Mutating a minibinder against nucleoside triphosphate pyrophosphatase

Our target is a nucleoside triphosphate pyrophosphatase from the bacterial candidate phyla.

Target sequence: MTPSLILASGSPQRKRILEKLGIRFQAFPSRIDESHDGRTRVHAICKHIAFKKAQAVSESFATHWVLGVDTIVVLPSGTVCGKPESKKVARRMLREYSGRYCDVYSGIALVHHSSAKKMVRYEKTRLFFRSFSDEEIDAYLELDRWQGSSGAMTIEGVEGRWVKRIQGCYWNIVGLPVNSLKKMLTSRQVNQ

Starting minibinder sequence: MMTFEEVGDAIMLIQEIAGSNLEVFRELIEILKKRAPNLGIEIISIDEDDLDNVTGAVRYKDAQ

A model of the two together, with the target as the first chain:
Amino acid sequence: MTPSLILASGSPQRKRILEKLGIRFQAFPSRIDESHDGRTRVHAICKHIAFKKAQAVSESFATHWVLGVDTIVVLPSGTVCGKPESKKVARRMLREYSGRYCDVYSGIALVHHSSAKKMVRYEKTRLFFRSFSDEEIDAYLELDRWQGSSGAMTIEGVEGRWVKRIQGCYWNIVGLPVNSLKKMLTSRQVNQ
Amino acid sequence: MMTFEEVGDAIMLIQEIAGSNLEVFRELIEILKKRAPNLGIEIISIDEDDLDNVTGAVRYKDAQ
């Protein structure tokens, strides 16, 4: 029987994925500083932030397993994408993807405060894109879906439009590394 | 018009049905691979080394 979790996230997409998996949980968003040093490797960044989210919430739920997740989008140039502050920045991001790819990294952590147990993993998925015209980019930018999204896109907004191939787990792109989560939840650490 | 999310949903269901049975998993994946092109998606590969770590490559069949 899978244990009930505390999800240290307010993400509707992470909630939706846990529901699809049939996992019982309560959501309790974290309030940590998610900033990072640009010199640190991406997989280490997402693992660290995922752990900090879970650790912070676990102090309030000491006898529960607490799940933290952090998802980062990386351009082919190696640039970590935040939310674009303008259409100009968003257009530049989309042009960099065009005919190329982006990488989506998620860190995932399970923390149990009272036993001092933790597991931290990361998962990478690569999205490959067809080439887009400037007209296609401009049409997309008029939909106002780019403003609130890291990397100027959501998979739901682009998958049938621009994505030609996905290498890795789809759910990792959406926001939850399902394969890593399942492995952690079936471990003996969780099931003792 | 099958989407990448629907492929993801199908794989998730296959993992649930198969449990730890690699043979059942592989049979169900082969059925999905055969049916997906009729719906516009080609499944290029599935990494089956670990039932809990099912990843792979899929693409839209007519993508350039």

Every structure and every effect on binding here is a computed prediction, with no laboratory measurement behind it.

We begin with binder Ala57 to Leu, which likely leaves complex formation about the same. Ala57, on the binder's second strand, only grazes target Arg165 and Ile166, and leucine finds no lasting contact. The extra hydrophobic bulk seems to buy nothing, so the starting design remains our best so far, the incumbent.

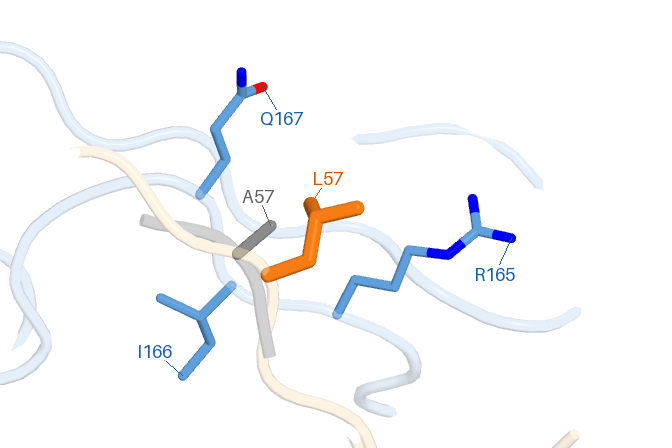
Binder Ala57 to Leu, with the old side chain in gray, the new one in orange, and target Arg165, Ile166 and Gln167 in blue. Throughout, dashed lines are the polar contacts of just the one model drawn; some don't hold up in repeat predictions, and the text doesn't count them.

In round two, the variant with Glu5 to Asp and Tyr60 to His is predicted to be a poorer binder. Glu5, on the binder's first helix, forms a salt bridge with target Arg16, hydrogen bonds to Tyr170 and rests against Tyr170 and Trp171. Binder Tyr60, on the second strand, lies against target Glu159 and Gly160. Smaller side chains may fall short of these partners, but the variant cannot be placed reliably, and we cannot divide the blame. We keep neither.

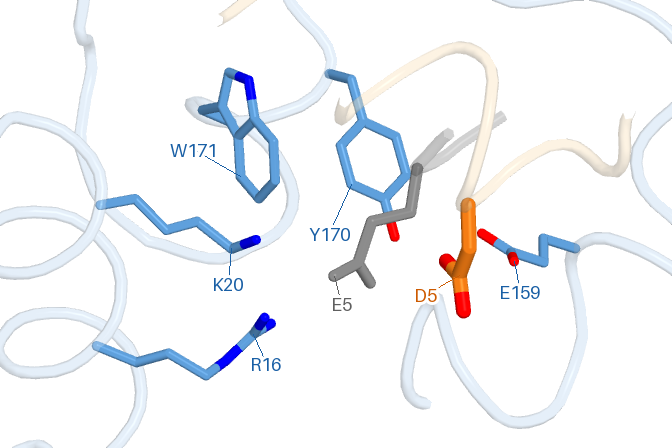
Binder Glu5 to Asp, overlaid on the earlier pose, with target Arg16, Lys20, Tyr170 and Trp171.

Round three tries Phe4 to Ser, Tyr60 to Met and Ala63 to Gly, and the computed verdict is a loss. Phe4, on the binder's first helix, nestles among target Glu159, Val163, Ile166 and Tyr170, while binder Ala63, in a loop, brushes target Lys164. A small, polar serine probably covers that largely hydrophobic patch poorly. With three mutations and no trustworthy binding arrangement, that is only an inference. The incumbent stays.

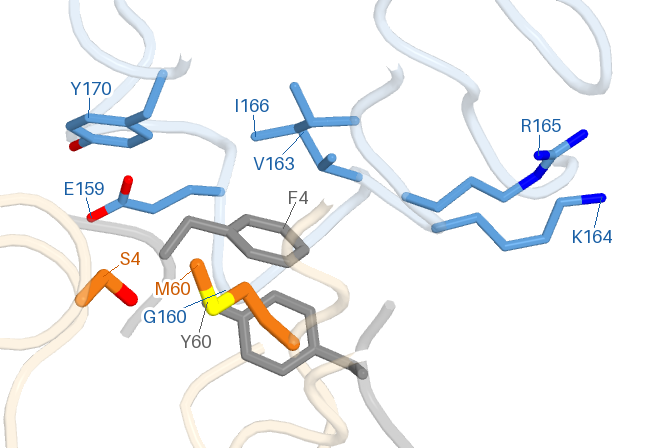
Binder Tyr60 to Met and Phe4 to Ser, with target Glu159, Gly160, Val163, Ile166 and Tyr170.

Round four is Phe4 to Met alone, and the modelled complex holds about as well as before. Methionine is sizeable and hydrophobic, so it may stand in for the ring, although this variant's position on the target is uncertain. We keep Phe4.

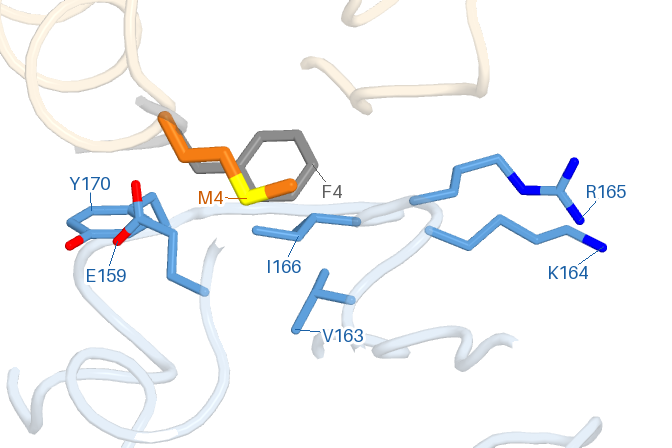
Binder Phe4 to Met, with target Glu159, Val163, Ile166 and Tyr170.

In round five, the binder bearing Val58 to Gln is expected to engage the target less tightly than the incumbent. Val58 pairs the second strand with target Ile166, backbone to backbone. Glutamine could make the same hydrogen bond, but compact, branched valine favors a strand and may hold the backbone in place. No reliable arrangement emerges to check that idea, and valine stays.

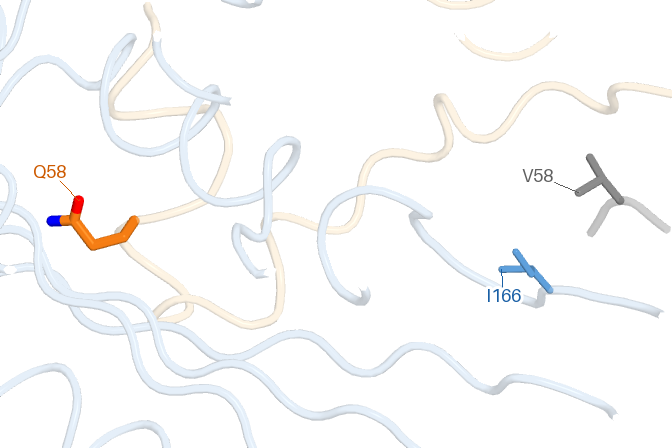
Binder Val58 to Gln, overlaid on the earlier pose, with target Ile166.

Round six brings Glu5 to Lys, and this variant is predicted to bind more avidly than the incumbent. Notice what it gives up: the salt bridge to target Arg16 and the hydrogen bond to Tyr170. Lysine still leans on Tyr170, but sits near target Lys20, another positive charge. Meanwhile, binder Phe4 gains contact with target Lys164 and Arg165. Perhaps the helix settles better, since the lysine's own contacts do not explain the gain. Lys5 carries forward.

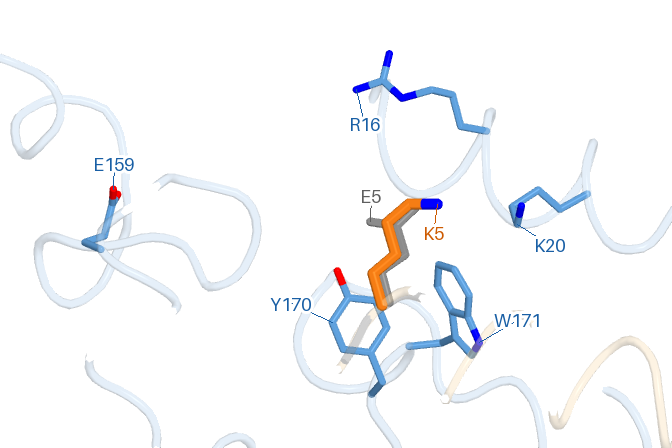
Binder Glu5 to Lys, with target Arg16, Lys20, Glu159, Tyr170 and Trp171.

Round seven pairs Asp52 to Leu with Ala57 to Asp, which is expected to favor complex formation. In a binder loop, Asp52 skims target Asn179, Lys182 and Thr186, and leucine skims only Thr186. Asp57 has no stable partner in this model, though its charge may suit nearby target Arg165. Elsewhere, binder Phe4 and the Lys5 backbone engage target Glu159, and binder Gln15 hydrogen bonds to target Asn179, while binder Ile44 and Ala63 lose contacts. We cannot credit either mutation alone, and both join the incumbent.

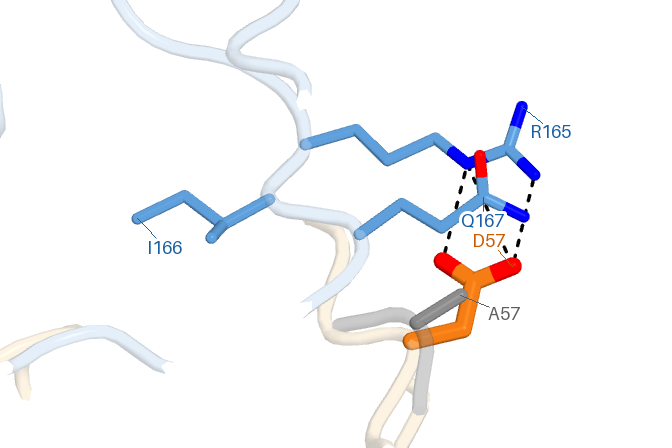
Binder Ala57 to Asp, with target Arg165, Ile166 and Gln167.

In round eight, the variant with Asp9 to Arg, Val54 to His and Tyr60 to Lys is modelled as a severely compromised binder. Asp9, on the first helix, forms a salt bridge with target Lys20 and touches Trp171. Binder Val54, in a loop, has no persistent contact at this stage, and Tyr60 just reaches target Lys164. Charge reversal opposite Lys20 is a natural suspect, but it is not isolated, and the variant has no dependable placement. All three are dropped.

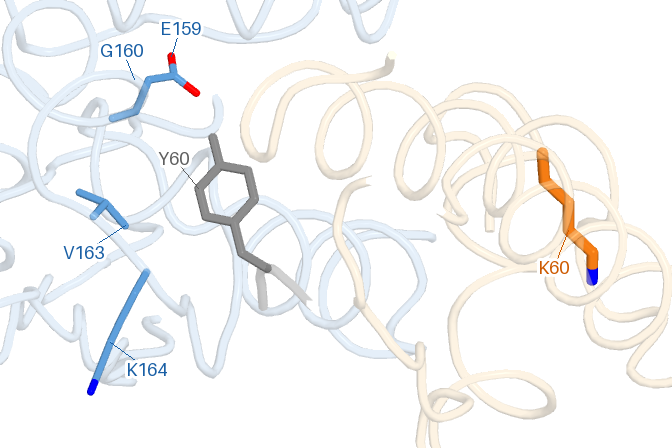
Binder Tyr60 to Lys, overlaid on the earlier pose, with target Glu159, Gly160, Val163 and Lys164.

Round nine tries Asn53 to Asp and Gln64 to Phe, and the predicted verdict is a heavy loss. Binder loop residue Asn53 only brushes target Lys183, and Gln64, at the chain's end, holds nothing steadily. These sparse contacts do not explain the drop, and the variant's position is unresolved. The incumbent stands.

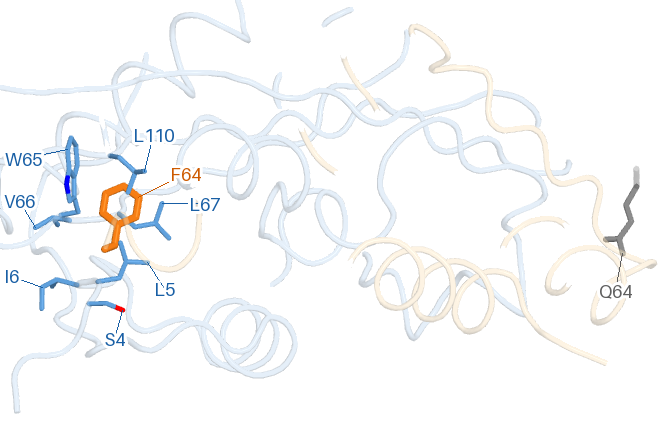
Binder Gln64 to Phe, overlaid on the earlier pose, with target residues including Leu5, Ile6, Trp65 and Leu67.

In round ten, with Phe4 to Tyr and Leu52 to Asn, the computed complex weakens. Tyrosine keeps most of the ring's contacts and adds a hydrogen bond to the backbone of target Lys164, but loses touch with Arg165. Binder Asn52 gives up leucine's faint contact with target Thr186. Burying a hydroxyl may cost more than its bond repays, or the loop mutation may be responsible. We keep neither.

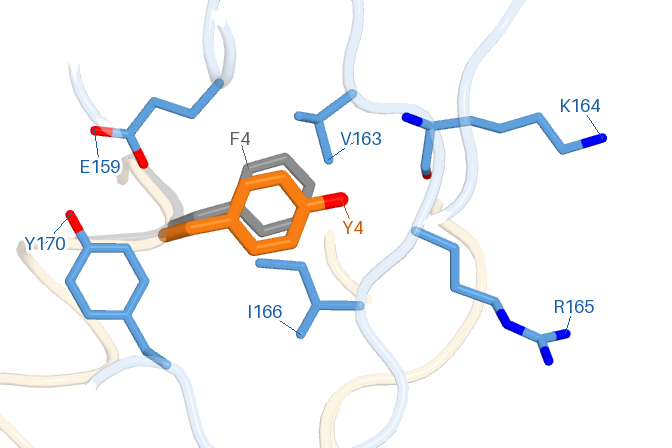
Binder Phe4 to Tyr, with target Val163, Lys164, Arg165, Ile166 and Tyr170.

In round eleven, the binder bearing Asp9 to Glu and Gly56 to Ala is predicted to grip the target more tightly than the incumbent. Glu9 preserves the salt bridge to target Lys20 and the contact with Trp171. On the second strand, Ala56 makes a backbone hydrogen bond with target Gly168, and binder Thr55 settles against that same residue. The starting design has both strand contacts, but the incumbent lacks them. Alanine, being less flexible than glycine, may steady the strand, though Glu9 could contribute too. Both carry forward.

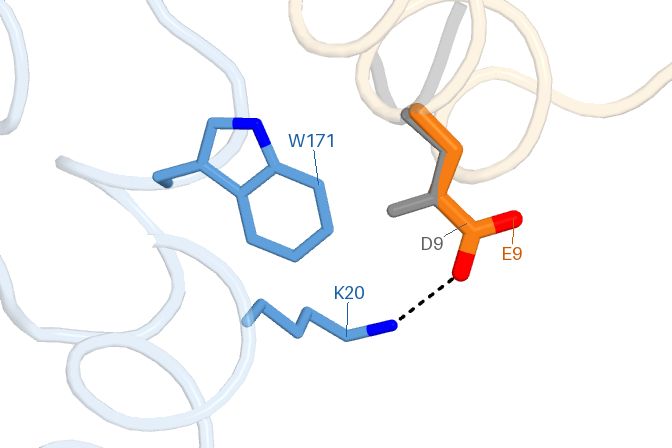
Binder Asp9 to Glu, with target Lys20 and Trp171.

Round twelve is Gln64 to Asp, a variant expected to bind more avidly than the incumbent. The binder's terminal residue trades a glancing contact with target Arg130 for one with Lys164, while binder Arg59 comes near the similarly charged target Arg165. An acid may suit this positive neighborhood, but such light contact is a thin explanation. Asp64 joins the incumbent.

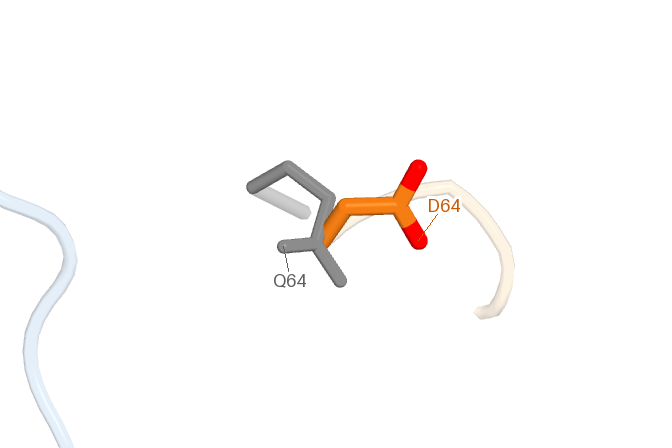
Binder Gln64 to Asp, with no target residue near enough to draw.

Round thirteen, Val58 to Trp, is predicted to strongly disfavor complex formation. The backbone hydrogen bond to target Ile166 disappears, and tryptophan merely grazes Arg165. The effects spread: binder Phe4 loses target Lys164 and Arg165, and binder Asp50 loses its salt bridge to target Lys183. Together with the glutamine result, this suggests that the strand pairing depends on a compact side chain here. We keep valine.

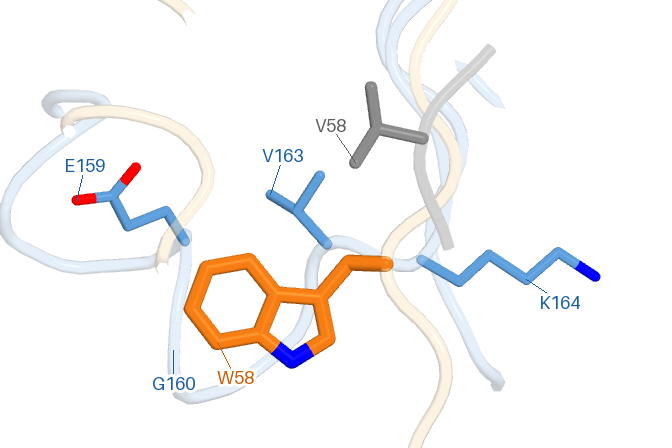
Binder Val58 to Trp, with the old binder overlaid on the new pose, beside target Glu159, Gly160, Val163 and Lys164.

In round fourteen, the variant with Met1 to His, Pro37 to Asp and Glu48 to Asp is modelled as an improved binder. Position 37 lies in the binder's second helix, the others in loops, and none holds the target before or after. Elsewhere, binder Asn53 gains a hydrogen bond to target Asn179, and binder Asp57 gains one to target Gln167. The like-charge encounter of binder Arg59 with target Arg165 goes away, but so do binder Asp47's salt bridge to target Lys183 and binder Leu52's contact with target Lys182. The benefit appears indirect, and all three carry forward.

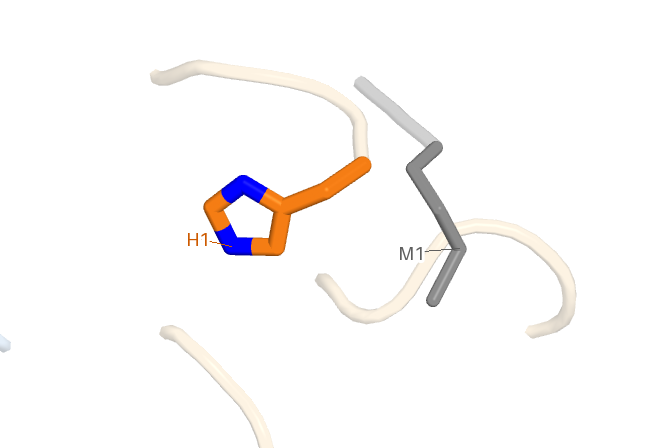
Binder Met1 to His, with no target residue close enough to show.

Round fifteen tries Thr55 to Ser, Asp57 to Leu and Asp64 to Trp, and the computed verdict is a large loss. Serine trades threonine's contact with target Gly168 for a hydrogen bond to Gln167, and tryptophan lands on target Gly160. Binder Asp57 by now has a salt bridge to target Arg165 as well as its hydrogen bond to Gln167, and leucine touches both residues but can make neither bond. That plausibly hurts, and fits round one, where alanine has no such bonds to lose. The other mutations may share the blame, and none is kept.

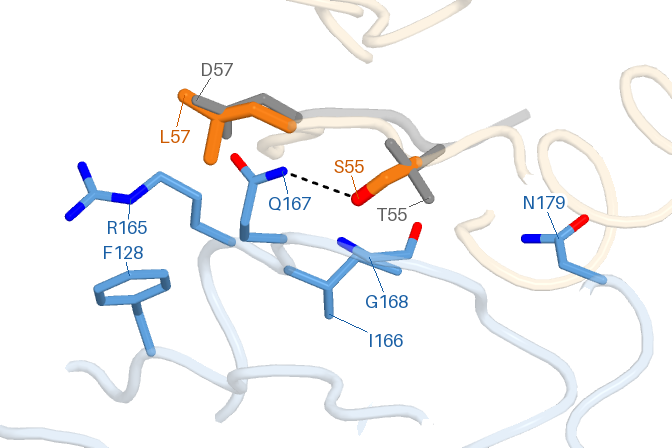
Binder Asp57 to Leu and Thr55 to Ser, with target Arg165, Ile166, Gln167 and Gly168.

The best design overall is therefore the one from round fourteen, predicted to bind far better than the start, with a confidently modelled interface.

Its sequence: HMTFKEVGEAIMLIQEIAGSNLEVFRELIEILKKRADNLGIEIISIDDDDLLNVTADVRYKDAD

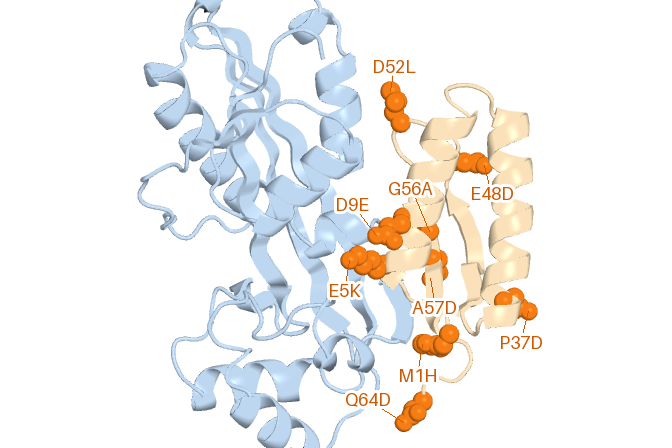
The whole final complex, with the target in pale blue, the binder in pale orange, and side chains that differ from the start as orange spheres.

So what does this target want? On the binder's first helix, the predictions favor a large hydrophobic side chain at position 4, against target Val163, Ile166 and Tyr170. Phenylalanine serves, and methionine is a less certain equal. They prefer lysine to glutamate at position 5, and an acid at position 9 facing target Lys20, with binder Met12 covering target Leu21 and Trp171.

Along the second strand, they favor backbone pairing of binder Ala56, Val58 and Tyr60 with target Gly168, Ile166 and Lys164, respectively, while binder Asp57 reaches target Arg165 and Gln167. In the preceding loop, binder Asp50 meets target Lys183, and binder Asn53 and the Val54 backbone hydrogen bond to target Asn179.

The clearest predicted thing to avoid is a long or bulky replacement for binder Val58. More tentatively, because these mutations come in groups, the predictions argue against serine or tyrosine at position 4, a positive charge at position 9, replacing Tyr60, and trading the acid at position 57 for a hydrophobic side chain.